Side-chain changes in a minibinder against an acetyltransferase

A surface that mixes oily side chains with charges of both signs poses a chemical problem: a binder must displace water from it while leaving buried polar groups with partners. This site on an acetyltransferase from Rossellomorea marisflavi is such a surface, spread across helices, strands and loops.

Target sequence: MTISILNEHDAEAYQELRLQALQTNPEAFGSTYEREAAFSLSFVQERLTPSEGKFTMGAWVDGDLVGMATFVRETSPKMAHKGNIFGMFVSPDMRGKAVGRSLLEELLQHIKGFDGLEQINLTVVSDNEAAKRLYTSLGFTVFGVEKHGLKFDGCYYDEDWMVLRL

Starting binder, a helical protein of 79 residues: SEEKFERAAEILEKEGDEPAEAYIAQLDAELGPASVAFAEALKEKIDEYRAAGDERSAATLHRFLKLWIEHEIFADGHQ

Predicted structure:
Amino acid sequence: MTISILNEHDAEAYQELRLQALQTNPEAFGSTYEREAAFSLSFVQERLTPSEGKFTMGAWVDGDLVGMATFVRETSPKMAHKGNIFGMFVSPDMRGKAVGRSLLEELLQHIKGFDGLEQINLTVVSDNEAAKRLYTSLGFTVFGVEKHGLKFDGCYYDEDWMVLRL
Amino acid sequence: SEEKFERAAEILEKEGDEPAEAYIAQLDAELGPASVAFAEALKEKIDEYRAAGDERSAATLHRFLKLWIEHEIFADGHQ
């Protein structure tokens, strides 16, 4: 298993896994399969290109992209001590093999070099116990619960807000 | 779309990133499903400026596109 920061040359592999994520776990993401299936490859390349405060970490097994998570630093001067993890997904075939843990450990190790970064936030569907156990094991703690954080297909999903202090 | 691109460039040049982020949120709300087409047209306009050698205009709109992409990531903001 190889873990690396993705770039524009990984856009096709990224988009394939991203669309799988939106189909497999639509309740886990604010975006939708229908919206993102319409993106051109050129647009996905722009989305994926790393910048000073944004990157996507990918996990590769046998040449396949099987896991991803995106880090985005807050850009406002008053919030630049904060960052967020978005878009966390591991292929169902690779679950239970510590891919998610390895991906996040590498992501968290990379951002330790970011000057002035003090905390990382994320949200997770309240019923996703496996994801919550993973985040807790990495030192994240819940600081709030948003009732009805997402509404999808006539259902409501509560969301836990979690923070890791660096 | 040309009017929106000109407005975006004006905001970035005269007011900076935070007002441009507010304009992006307004556009995304107004456009709804059409926001995908708008983002694609923005990319095409950037490429057009680059092909014409107008690097200043291309760079300004490319900065707007970067802010748009960050807005989309934050709007997706759920794990």

All structures and outcomes here are computed predictions, untested by experiment. Each mutant is made from and compared with the template, meaning the best design so far.

What happens when binder Leu65, which touches target Glu46, changes to Glu, and binder Ile73, which lies against target Lys54, Val72 and Phe86, changes to Thr? The mutant ranks far lower, with no reliable bound arrangement. Glu65 may repel the target's glutamate, and threonine offers less nonpolar surface, but the two effects cannot be separated.

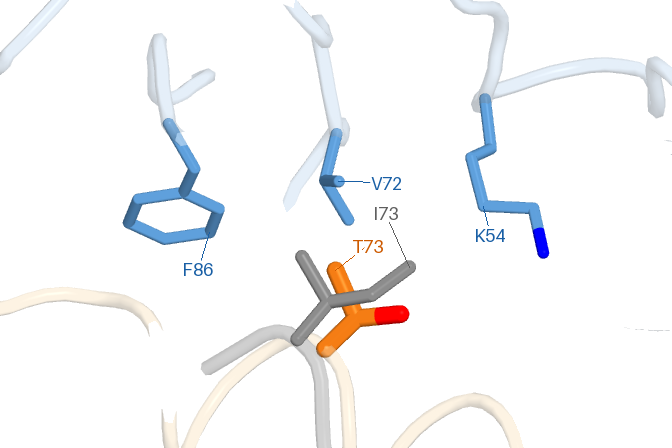
Binder Ile73 to Thr, with the old side chain gray, the new one orange, and target Lys54, Val72 and Phe86 blue. Each close-up shows one of several predicted models, with close polar atoms joined by dashes; some don't hold up in repeat predictions, and the text doesn't count them.

The binder's terminal Gln79 touches target Met88 and forms a backbone hydrogen bond with target Thr123. What does Gln79 to Met do? It ranks about the same, and the template stays. Methionine rests on target Phe86 instead, while binder Glu40 gains contact with target Phe43, suggesting a roughly even exchange.

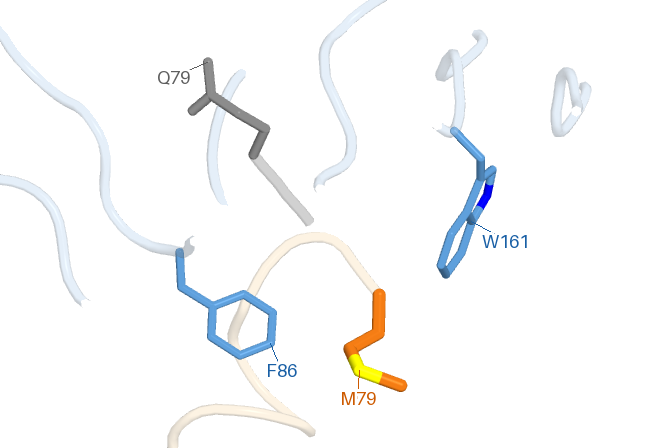
Binder Gln79 to Met near target Phe86 and Trp161, with the old binder overlaid on the new pose.

Binder Asp76, in helix 4, forms a salt bridge with target Arg18 and hydrogen bonds to the backbone of target Gly30 and Ser31. How does Asp76 to Pro fare? It is predicted to bind worse and cannot be placed with confidence. Proline lacks both the carboxylate and a backbone NH, so it probably gives up these bonds and may distort the helix.

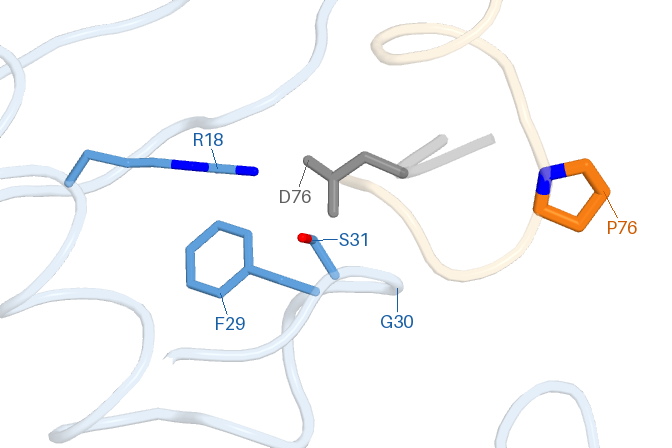
Binder Asp76 to Pro, overlaid on the earlier pose beside target Arg18, Gly30 and Ser31.

Binder His78, in the tail, touches target Leu150 and hydrogen bonds to target Glu159. What follows from His78 to Arg? The change is predicted to be tolerated, without displacing the template. Arginine trades those contacts for a bond from its backbone to target Thr123. Binder Asp76 switches from target Arg18 to Arg35 and loses some hydrogen bonding, so gains may offset losses.

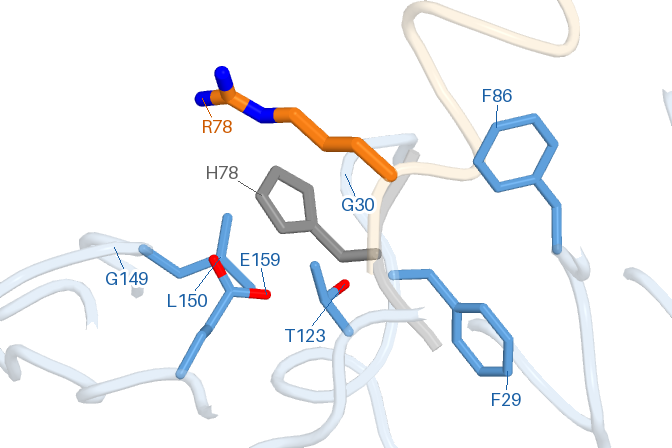
Binder His78 to Arg among target Thr123, Leu150 and Glu159.

In helix 3, binder Ser35 grazes target Arg35, and binder Glu40 hydrogen bonds to target Ser40. What comes of Ser35 to Ala together with Glu40 to Pro? The pair is predicted to be damaging, and no dependable complex emerges. A proline disrupting the helix is a plausible cause, although neither change is tried alone.

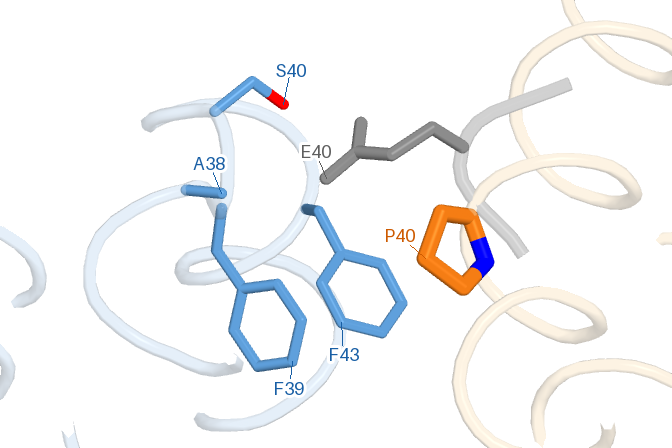
Binder Glu40 to Pro beside target Ala38, Phe39, Ser40 and Phe43.

Binder Glu70, in helix 4, only brushes target Ser51 and Thr75. Does Glu70 to Gly matter? This mutant ranks lower, and its position on the target is uncertain. Such faint contacts hardly explain the drop; glycine's flexibility may instead loosen the helix.

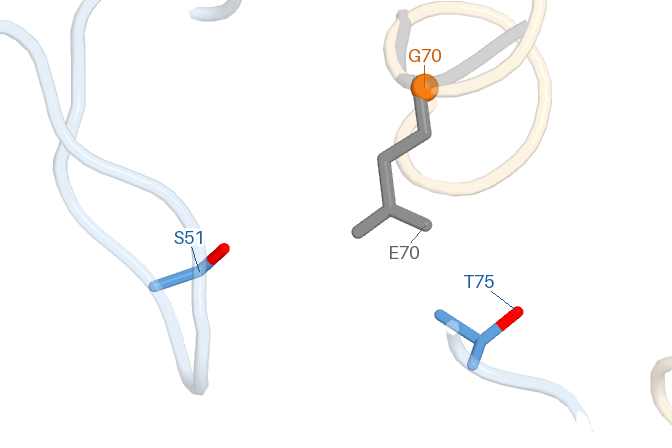
Binder Glu70 to Gly near target Ser51 and Thr75.

What about Glu70 to Ile, replacing the same lightly engaged glutamate? The mutant is predicted to bind better and becomes the template. Ile70 settles against target Lys54 and Val72, where the lysine's hydrocarbon stem and the valine probably suit a nonpolar neighbor. Elsewhere, binder Glu40 meets target Phe43, and binder Asp76 exchanges target Arg18 for Arg35 while losing a hydrogen bond to Gly30.

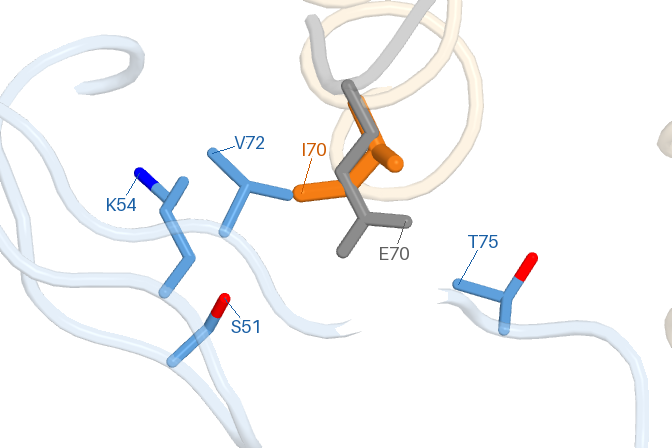
Binder Glu70 to Ile with target Ser51, Lys54, Val72 and Thr75.

Binder Lys43, in helix 3, now lies against target Glu46. How does Lys43 to Ile compare? It ranks higher and is carried forward. Isoleucine contacts target Ser42 and Phe43, plausibly shielding the aromatic ring from water. Distant contacts also appear: binder Glu18 reaches target Pro77, and the binder's tail meets target Gly87 and Val124.

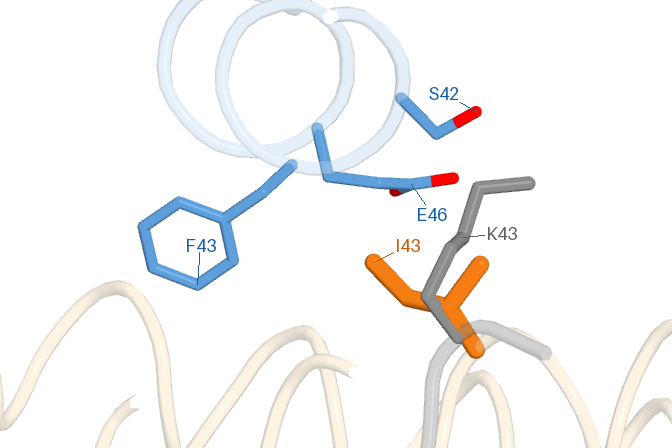
Binder Lys43 to Ile beside target Ser42, Phe43 and Glu46.

With binder Glu18 in helix 2 resting on target Pro77, what does Glu18 to Ser do? The mutant is predicted to bind far worse, with no convincing placement. That modest contact does not explain so large an effect. Serine's weaker preference for helices may contribute.

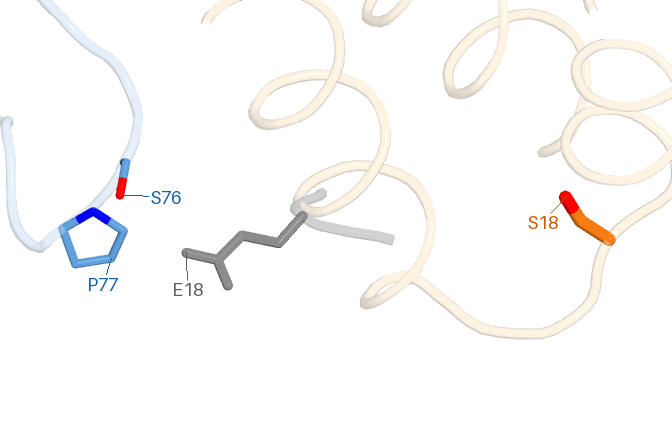
Binder Glu18 to Ser, overlaid on the earlier pose near target Ser76 and Pro77.

Binder Glu40 hydrogen bonds to target Ser40, and binder Glu72, in helix 4, forms a salt bridge with target Arg35. What results from Glu40 to Lys plus Glu72 to Asp? Together they are predicted to be advantageous, and both enter the template. Lys40 has no lasting target contact, whereas Asp72 pairs with target Arg35 and Arg47. Binder Val36 gains target Ala38, and binder Glu18 leaves target Pro77. The shorter acid may fit better between the arginines, but neither change can be credited alone.

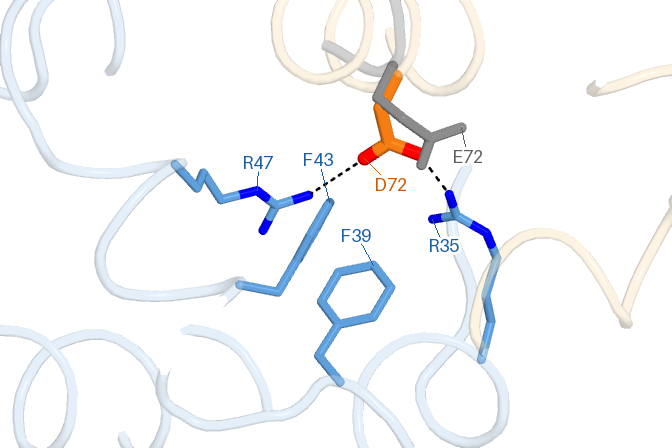
Binder Glu72 to Asp among target Arg35, Phe39, Phe43 and Arg47.

Binder Asp76 now contacts target Gly30 and Ser31 and pairs with target Arg35, but sits near the like charge of target Glu36. Where does Asp76 to Gln rank? It comes out about level, so aspartate stays. Gln76 bonds backbone to backbone with Gly30 and Ser31 and still touches Arg35. Relief from repulsion may balance the lost salt bridge.

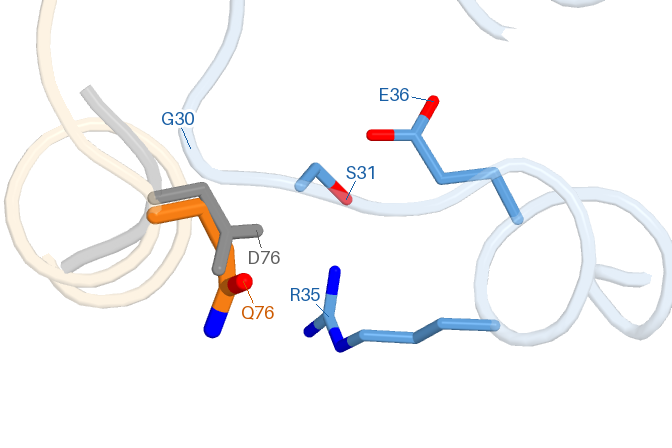
Binder Asp76 to Gln with target Gly30, Ser31, Arg35 and Glu36.

Binder Ala39, in helix 3, touches target Phe43. What is the effect of Ala39 to Leu? The mutant ranks higher and takes over as the template. Leucine meets the same ring and probably covers more of it. Binder Leu65 also reaches that ring and binder Ile73 gains target Thr70, although binder Ile69 parts from target Lys54.

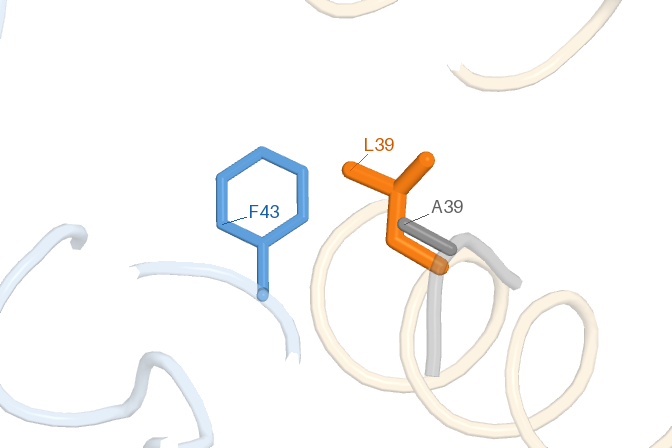
Binder Ala39 to Leu beside target Phe43.

Binder Leu65, in helix 4, now contacts target Phe43 and Glu46. How does Leu65 to Asp fare? It is predicted to be severely damaging, leaving no trustworthy bound structure. Aspartate likely strips nonpolar cover from the ring and sets one acid against another. This fits the earlier mutant containing Glu65, and here the position is isolated.

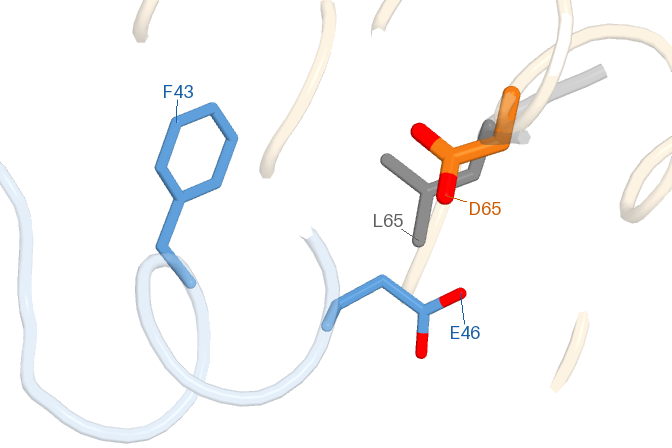
Binder Leu65 to Asp near target Phe43 and Glu46.

In this template, binder His78 touches target Leu150 and hydrogen bonds to target Glu159 and the Gly30 backbone. What does His78 to Asp bring? The mutant is predicted to bind worse. Aspartate only skims target Phe86 and Glu159, probably because its carboxylate cannot donate histidine's hydrogen bonds and repels the glutamate.

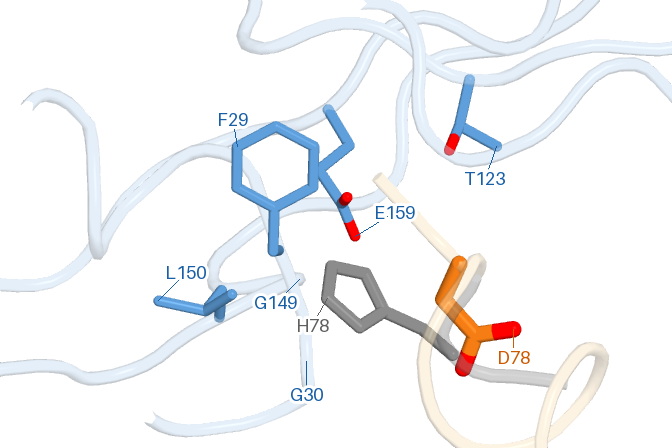
Binder His78 to Asp among target Gly30, Leu150 and Glu159.

What if the same histidine, with the same partners, changes from His78 to Trp? This ranks lower than the template. Tryptophan lies on target Phe86 without histidine's hydrogen bonds, and binder Gln79 loses target Phe86 and Trp161. The bulky, rigid ring may fit histidine's niche poorly and push its neighbor aside.

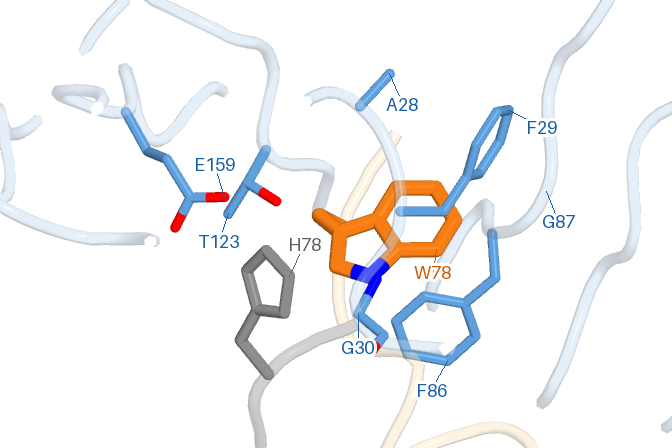
Binder His78 to Trp near target Gly30, Phe86 and Glu159, with the old binder overlaid on the new pose.

Binder Gln79 rests on target Phe86 and Trp161 in the template. How does Gln79 to Arg compare? It is predicted to be tolerated, with no clear gain, and is not kept. Arginine retains only the Trp161 contact. Taken with the methionine mutant, this suggests that the terminal side chain has some freedom.

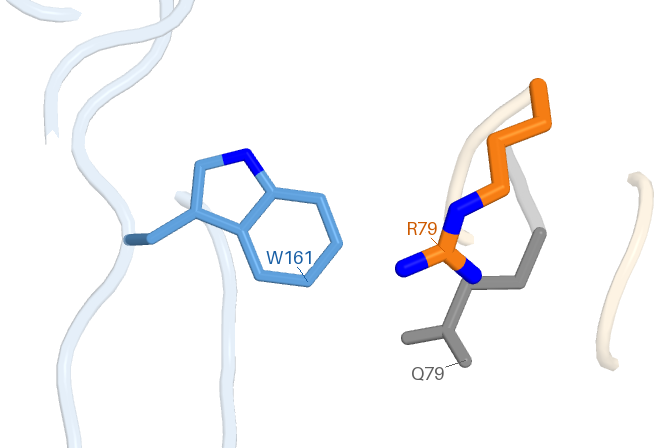
Binder Gln79 to Arg beside target Trp161, with the old binder overlaid on the new pose.

Binder Ile43 touches target Ser42 and Phe43, while binder Ile73 sits among target Lys54, Thr70, Val72 and Phe86. What happens with Ile43 to Val and Ile73 to Tyr? The mutant is predicted to bind worse. Valine no longer reaches Phe43, tyrosine keeps the same neighbors, and binder Asp76 shifts from target Arg18 to Arg35. Either reduced cover of the ring or crowding by tyrosine could be responsible.

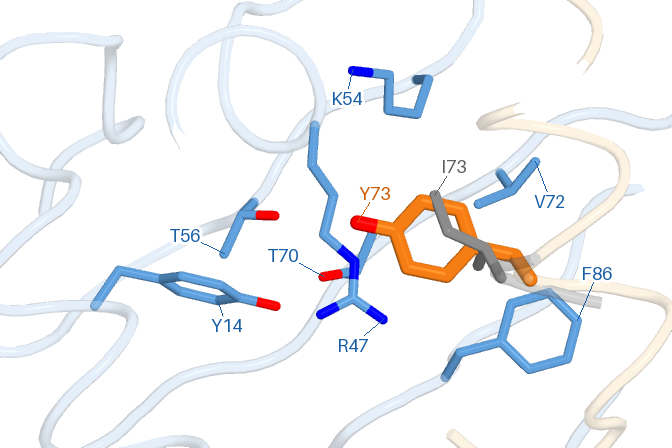
Binder Ile73 to Tyr among target Lys54, Thr70, Val72 and Phe86.

The best design overall carries Ala39 to Leu, Glu40 to Lys, Lys43 to Ile, Glu70 to Ile and Glu72 to Asp. It ranks far higher than the starting binder, and its interface is predicted with confidence.

Its sequence: SEEKFERAAEILEKEGDEPAEAYIAQLDAELGPASVAFLKALIEKIDEYRAAGDERSAATLHRFLKLWIIHDIFADGHQ

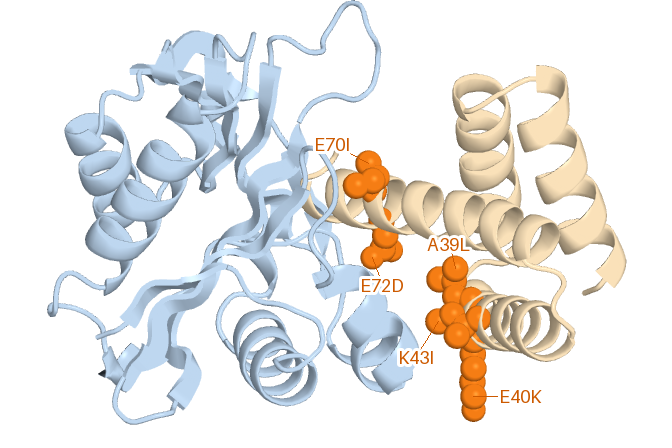
The whole final complex, with the target pale blue, the binder pale orange, and side chains that differ from the start as orange spheres.

Against this target, the predictions favor aliphatic side chains on two patches. Binder Leu39, Ile43, Leu65 and Ile69 surround target Phe43, while binder Ile70 and Ile73, joined by the aromatic Phe74, cover the target strands bearing Lys54, Val72 and Phe86.

Around these patches, the predictions favor matched polar groups. Binder Asp72, assessed only together with Lys40, bridges target Arg35 and Arg47. Binder position 76 meets the target backbone at Gly30 and Ser31 with either aspartate or glutamine. Binder His78 bonds to target Glu159, though arginine is tolerated in its place, and position 79 accepts glutamine, methionine or arginine. On the binder, the predictions argue against an acid at 65 or 78, tryptophan at 78, serine at 18, valine at 43 combined with tyrosine at 73, and proline or glycine at the helical positions where they are tried.